# Nanobody variants against Staphylococcus aureus EsaG

Target, the type VII secretion system protein EsaG: MTFEEKLSKIYNEIANEISSMIPVEWEKVYTMAYIDDGGGEVFFNYTKPGSDDLNYYTNIPKEYNISVQVFDDLWMDLYDLFEELRDLFKEEDLEPWTSCEFDFTREGELKVSFDYIDWINSEFGQIGRQNYYKYRKFGILPETEYEINKVKEIEQYIKELEE

Starting nanobody, numbered sequentially along the chain: ELQLVESGGGLVQAGGSLTVSCAASGFIFSKKKMGWSRQAPGKERELVAGITRNGLANYADTVKGRFTISRDNAKNTLYLQMNSLKPEDTAMYYCARRSLDGDTGDVGWYWGQGTQVTVSG

Computed backbone of the complex, before any changes:
Amino acid sequence: MTFEEKLSKIYNEIANEISSMIPVEWEKVYTMAYIDDGGGEVFFNYTKPGSDDLNYYTNIPKEYNISVQVFDDLWMDLYDLFEELRDLFKEEDLEPWTSCEFDFTREGELKVSFDYIDWINSEFGQIGRQNYYKYRKFGILPETEYEINKVKEIEQYIKELEE
Amino acid sequence: ELQLVESGGGLVQAGGSLTVSCAASGFIFSKKKMGWSRQAPGKERELVAGITRNGLANYADTVKGRFTISRDNAKNTLYLQMNSLKPEDTAMYYCARRSLDGDTGDVGWYWGQGTQVTVSG
């Protein structure tokens, strides 16, 4: 199989896995993965038909009365798929990405982007990275001054890397 | 009920071979990354082999070339073929499945009761 065929296959598997985790009709899914050799995180928000409201994935078990163990098991499958995507880059002698944005719609539109910033070994923790993502993607700032300052620190750090 | 049941351990001479196996139940085995870990007395547990859902294997340097991990998705069974065994391979061997630590949120491994492998000589 070509690299492009392997890539398309794993993209479909990721989209199918996320879809299986959402127990209601949805319209758009916004997914972010931060991964290096030592581990990482994957999170997503979805919208319902007719609404732009973001529904964060960790709310699914409580909102829909789904076992936390069942949901965590599905999440681990999703995380493993993103690791496989990263491993595919290594197998092809490509630089492995450190973050992946994976956005798709019910209608089948898919947008995938990668970056190579060393997020995991940065001084910016998981909460700060998620807050920066929400700010960059949706224009949403966190509520506390401390958290807002962390987002601005990340923004400045990114600007300095681009110089 | 999630279960990982190891078997096939025993006493073997240095230079010998042994296969351990793991019967899995309570989850969809064919979708899971699996592995084998071991723990010798007084030492930290170490992952010695891992295998993806599609059969891609990886090994710790200490066992590479001597151990072979494999899976039979139709039988929900994981295997570790151990060749050219050394006294240093003496340990409790645990079947492992990927898991999420509920307290820390870290990706880790769920593992079974283990099977003892003892290499003499």

Nothing here is measured in the lab: the structures and the effect of each change all come from a computational model.

## Charged positions in the three CDRs

Step 1 makes K32->N/R53->N in the binder's CDR1 and CDR2, and the variant scores below the starting sequence. Two positive side chains become shorter, neutral amides. The model places neither sequence reliably on EsaG, so contacts cannot explain the drop. The start remains the parent sequence.

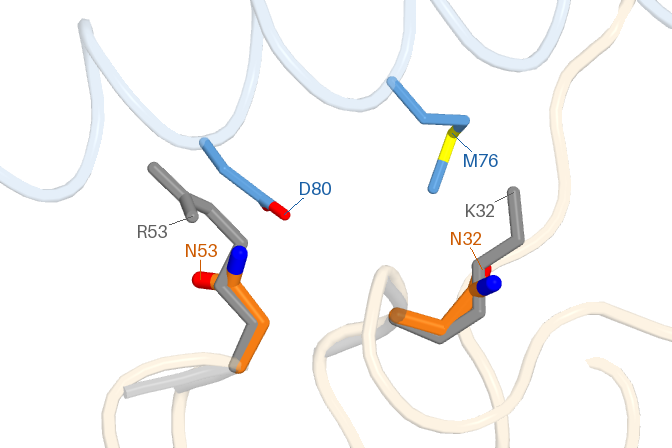
K32->N/R53->N near target M76 and D80, with the old binder laid onto the new pose, old side chains in gray, new ones in orange and target residues in blue. In every panel, a dashed line is a polar contact in that particular model; only those that persist from model to model count as bonds in the text.

In step 2, D103->W in CDR3 has a negative predicted effect and is dropped. A large aromatic ring replaces a small acid, but the binding mode stays uncertain and offers no structural explanation.

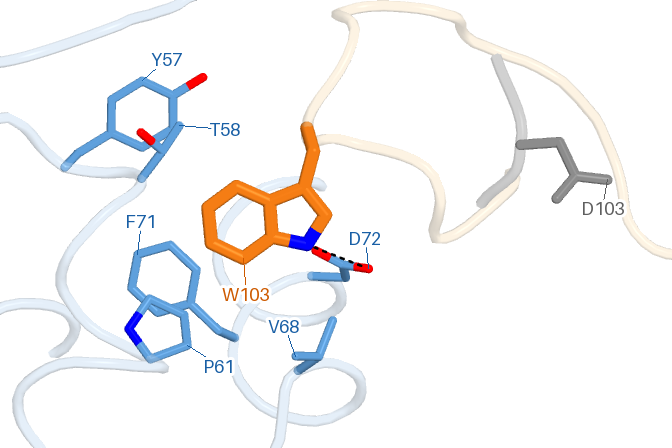
D103->W, with the old binder laid onto the new pose, among target Y57, T58, P61, V68, F71 and D72.

Step 3, K33->R in CDR1, is predicted to be neutral. The change keeps the positive charge, and the model still finds no dependable placement for the binder. The parent sequence keeps K33.

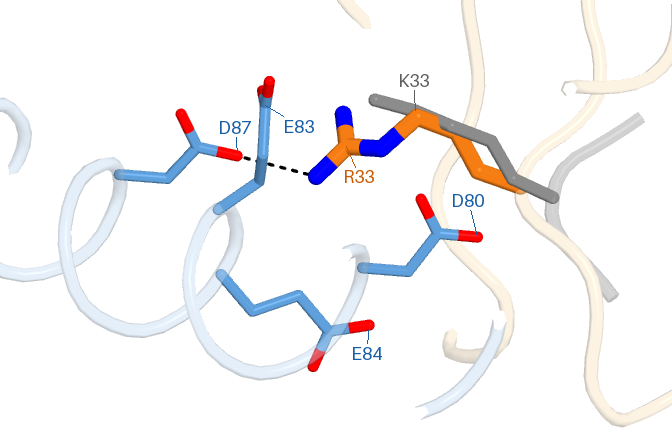
K33->R beside target D80, E83, E84 and D87.

## CDR3 and the end of CDR2

Step 4 pairs a CDR2 change with one in CDR3, N58->T/D106->R, and scores far above the parent sequence. The binder now takes a well-defined position on EsaG. Its T58 makes no consistent target contact, while R106 rests against target Q126 and lies near the like charge of target R129. These contacts do little to explain so large a gain, and this step alone cannot separate the changes. Both are carried forward.

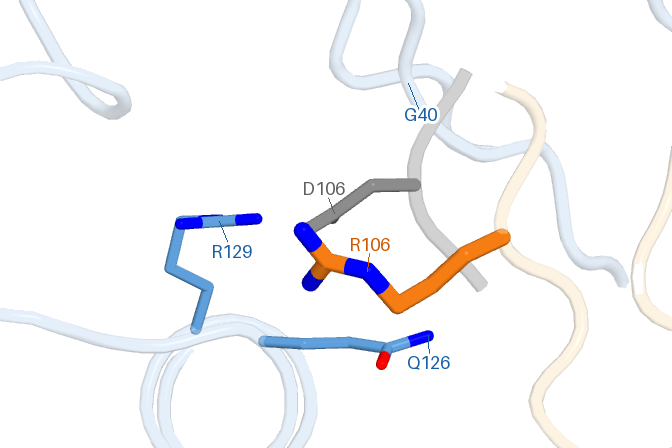
D106->R with target G40, Q126 and R129, the old binder overlaid on the new pose.

Step 5, R98->H/V107->N in CDR3, is predicted to be severely damaging. In the parent sequence, R98 forms a salt bridge with target E83, hydrogen bonds to the backbone of target D37 and G38, and leans on target Y79. Binder V107 sits against target M76 and Y79 and shares a backbone hydrogen bond with target G40. The variant loses its defined pose and is discarded. Histidine probably lacks the reach and charge of arginine, and asparagine may be too polar for the hydrophobic patch, though either change could dominate.

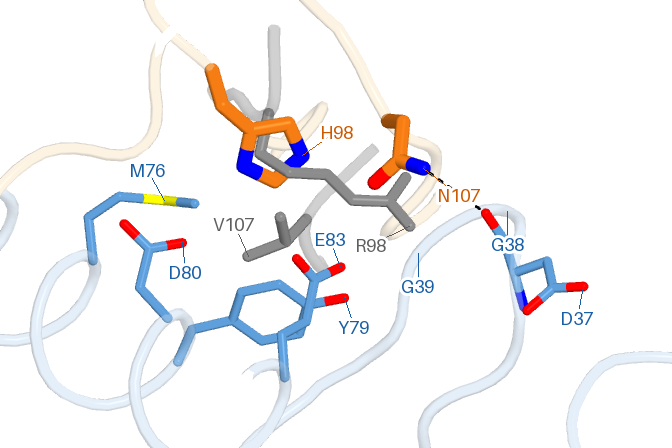
R98->H/V107->N with target D37, G38, G39, M76, Y79, D80 and E83.

In step 6, R106->D restores the starting residue in CDR3, and the result is more likely to bind, by the model. Binder D106 has no lasting target contact, so both the packing on target Q126 and the possible repulsion from target R129 disappear. The pose also shifts. Binder K32 leaves target D80 for D73 and D77, binder K33 settles against target D80, and binder K33 and T52 both lose touch with target D87.

This variant becomes the parent sequence. It differs from the start only by N58->T, so that change is enough for the large predicted gain, perhaps through an effect on the shape of CDR2.

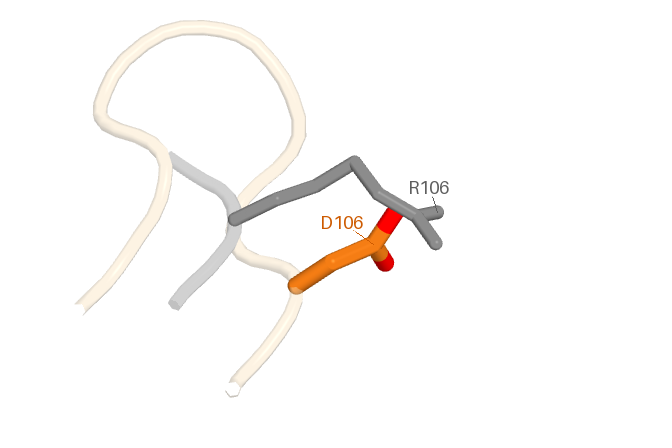
R106->D, with the old binder laid onto the new pose and no target residue near enough to draw.

## The CDR2 tip and the neighboring loops

Step 7 makes N54->D/S99->M in CDR2 and CDR3, with a strongly negative predicted effect. Binder N54 hydrogen bonds to target K9, E13 and E84 in the parent sequence, whereas S99 only grazes target M76. The variant cannot be placed with confidence and is not kept. Aspartate would remove the amide's hydrogen bond donor and put a negative charge near the glutamates. That is a plausible cause, although the bulkier methionine may contribute.

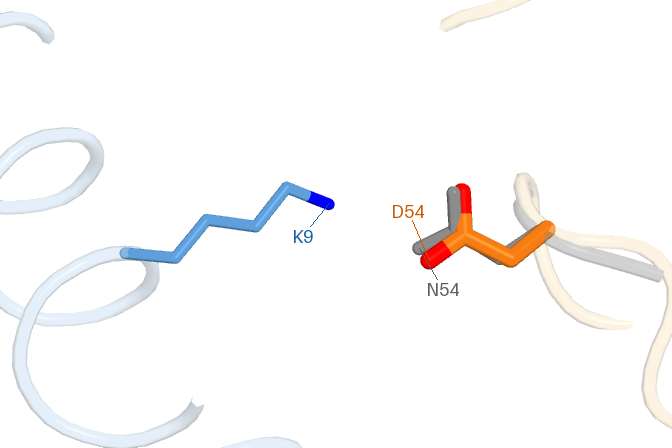
N54->D next to target K9, the old binder superposed on the new pose.

Step 8, the single CDR2 change R53->Y, scores far below the parent sequence. Binder R53 forms a salt bridge with target E13 and lies against target L81, and with tyrosine the model no longer settles on a pose. Lost charge or a poor fit of the rigid ring could be responsible. R53 stays.

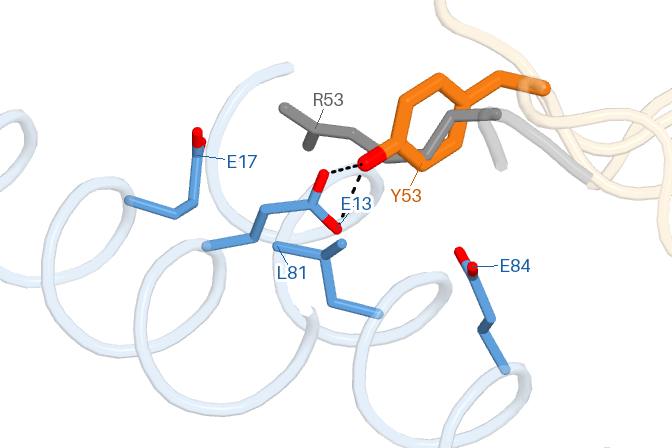
R53->Y among target E13, E17, L81 and E84.

Step 9 combines N54->R/R98->L in CDR2 and CDR3 and is predicted to be highly deleterious. In the current pose, binder R98 forms salt bridges with target D80 and E83 and lies along target M76. Leucine cannot make those charge pairs, and arginine is probably too long to reproduce the hydrogen bonds of binder N54. No reliable pose remains, the cost of each change is unknown, and both are dropped.

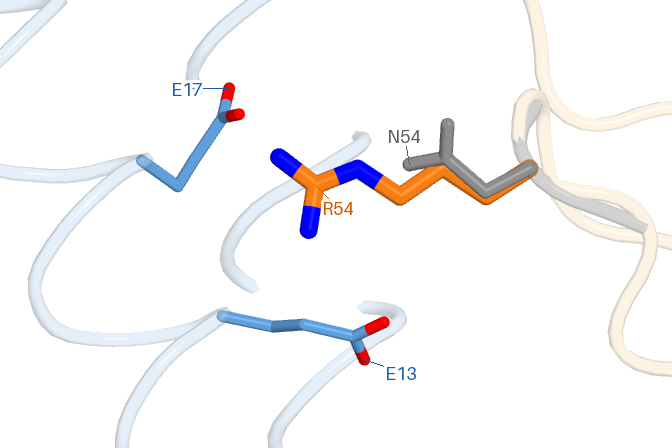
N54->R near target E13 and E17, with the old binder laid onto the new pose.

With K32->R/S99->V in CDR1 and CDR3, the step 10 variant is much less likely to bind, by the model. Binder K32 pairs with target D73 and D77, whereas R32 pairs with target D77 and D80 and touches M76. Binder V99 has no stable contact. The pose shifts, adding salt bridges from binder K31 to target D77 and from binder K33 to target D87, but separating binder T52 from target E84. The new charge pairs apparently do not compensate for the rearrangement, which either change might cause. The parent sequence stands.

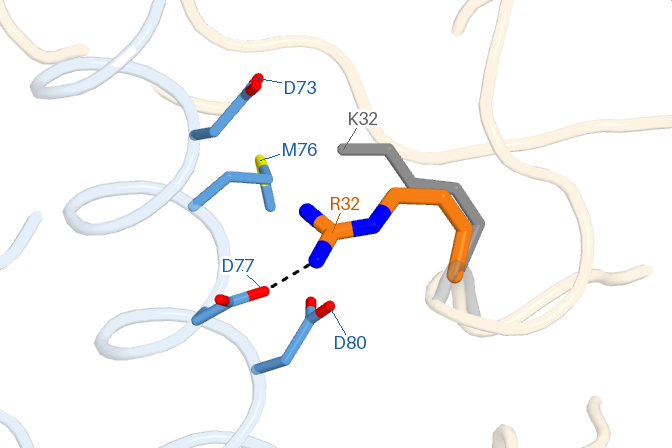
K32->R with target D73, M76, D77 and D80, the old binder overlaid on the new pose.

## The flanks of the CDR2 tip

Step 11 is L56->Y in CDR2, and its predicted effect is strongly negative. Binder L56 lies against target D87 and E91, while tyrosine keeps only E91. Elsewhere, binder T52 loses its hydrogen bond to target E84, and binder R53 leaves target L81 and gains a salt bridge to E84. The larger ring seems to fit this helical surface poorly and to unsettle its neighbors. L56 is retained.

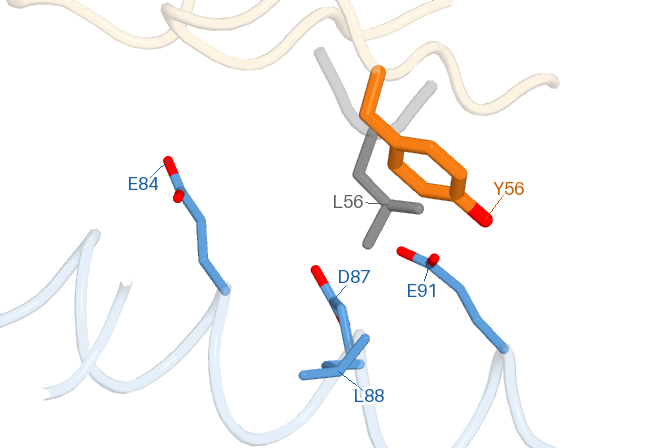
L56->Y against target E84, D87, L88 and E91.

Step 12, T52->S in CDR2, is predicted to be beneficial. Serine keeps both the hydrogen bond and the packing that threonine has with target E84, and binder V107 gains contact with target W75. Removing a methyl group may let the binder seat more comfortably, but the local contacts do not explain the gain. S52 joins the parent sequence.

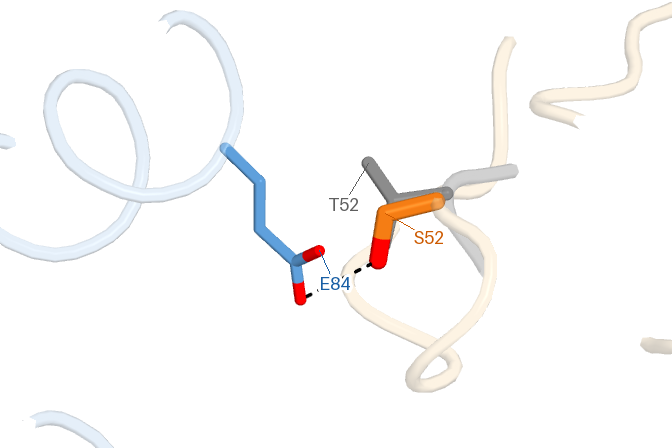
T52->S beside target E84.

## CDR3 and CDR2 at the edges of the site

Step 13 makes D106->R/V107->P in CDR3 and scores slightly above the parent sequence. Where binder D106 has no steady partner, R106 hydrogen bonds to the backbone of target G38, a different setting from the one in step 4. Binder P107 keeps valine's contact with target M76 and Y79 but not W75. Proline may stiffen the loop in a shape that suits the arginine, though neither change can be credited alone. Both are carried forward.

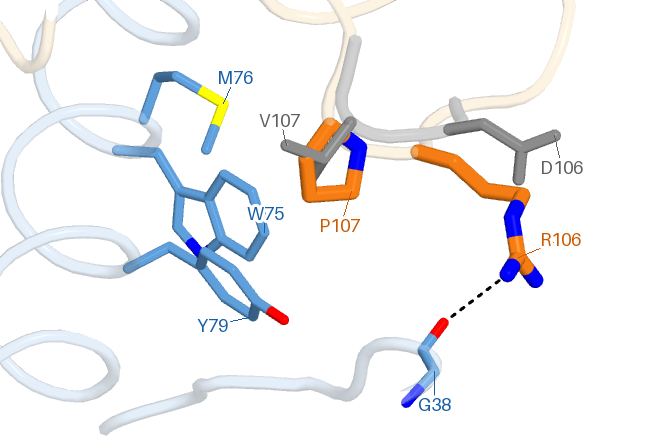
D106->R/V107->P with target G38, W75, M76 and Y79.

Step 14, R53->E/S99->Q in CDR2 and CDR3, is predicted to be tolerated, scoring about level with the parent sequence. Binder E53 puts a like charge near target E13 in place of a salt bridge, and Q99 brushes target M76 as lightly as serine does. Binder K31 gains a salt bridge with target E17, while binder K32 loses its own with target D73. Added packing of binder L56 on target E84 and binder P107 on target W75 may help offset the losses. Positive charge at position 53 thus looks dispensable here, which points toward ring shape as the problem in step 8. The parent sequence is unchanged.

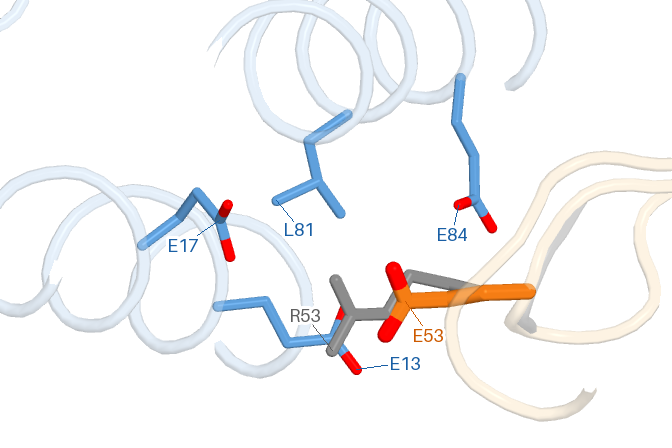
R53->E among target E13, E17, L81 and E84.

## The whole interface

The best design of the series is the step 13 variant. It carries T52->S/N58->T/D106->R/V107->P, scores far above the start and has a confidently predicted interface.

Its sequence: ELQLVESGGGLVQAGGSLTVSCAASGFIFSKKKMGWSRQAPGKERELVAGISRNGLATYADTVKGRFTISRDNAKNTLYLQMNSLKPEDTAMYYCARRSLDGDTGRPGWYWGQGTQVTVSG

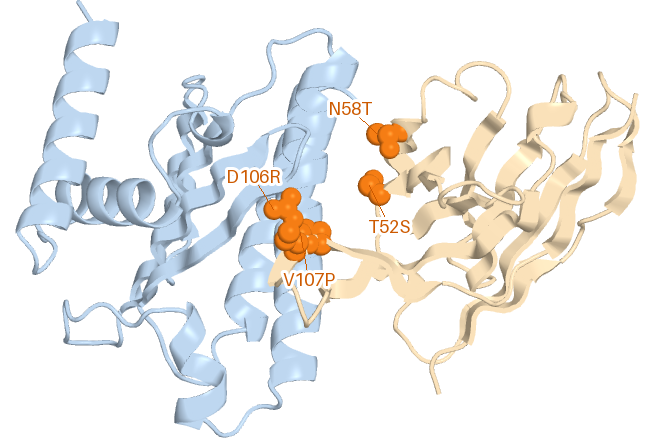
The final complex, with EsaG in pale blue, the nanobody in pale orange and the side chains that differ from the start as orange spheres.

The predictions favor a binder that meets EsaG's acidic helical face with well-placed positive side chains. Binder K32 pairs with target D73 and D77, K33 with target E83, R97 with target D73, and R98 with target D80 and E83. Beside them, CDR3 supplies nonpolar residues: L100 against target D72, W75 and M76, and proline or valine at 107 against target M76 and Y79. Arginine at binder position 106 is favored only in the variant that also has P107.

In CDR2, the model prefers a small hydroxyl at 52 for target E84, a neutral amide at 54 for target K9, E13 and E84, and leucine at 56 against target D87, L88 and E91. It also strongly prefers threonine to asparagine at 58, despite the lack of direct contact. Binder position 53 accepts a flexible side chain of either charge, at least when glutamate comes with Q99.

The predictions argue against tyrosine at binder position 53 or 56. They also discourage replacing binder K32, N54 or R98, or making 107 polar, although that evidence comes entirely from paired changes. Even on this acidic surface, predicted binding appears to depend on the size and placement of each side chain as well as its charge.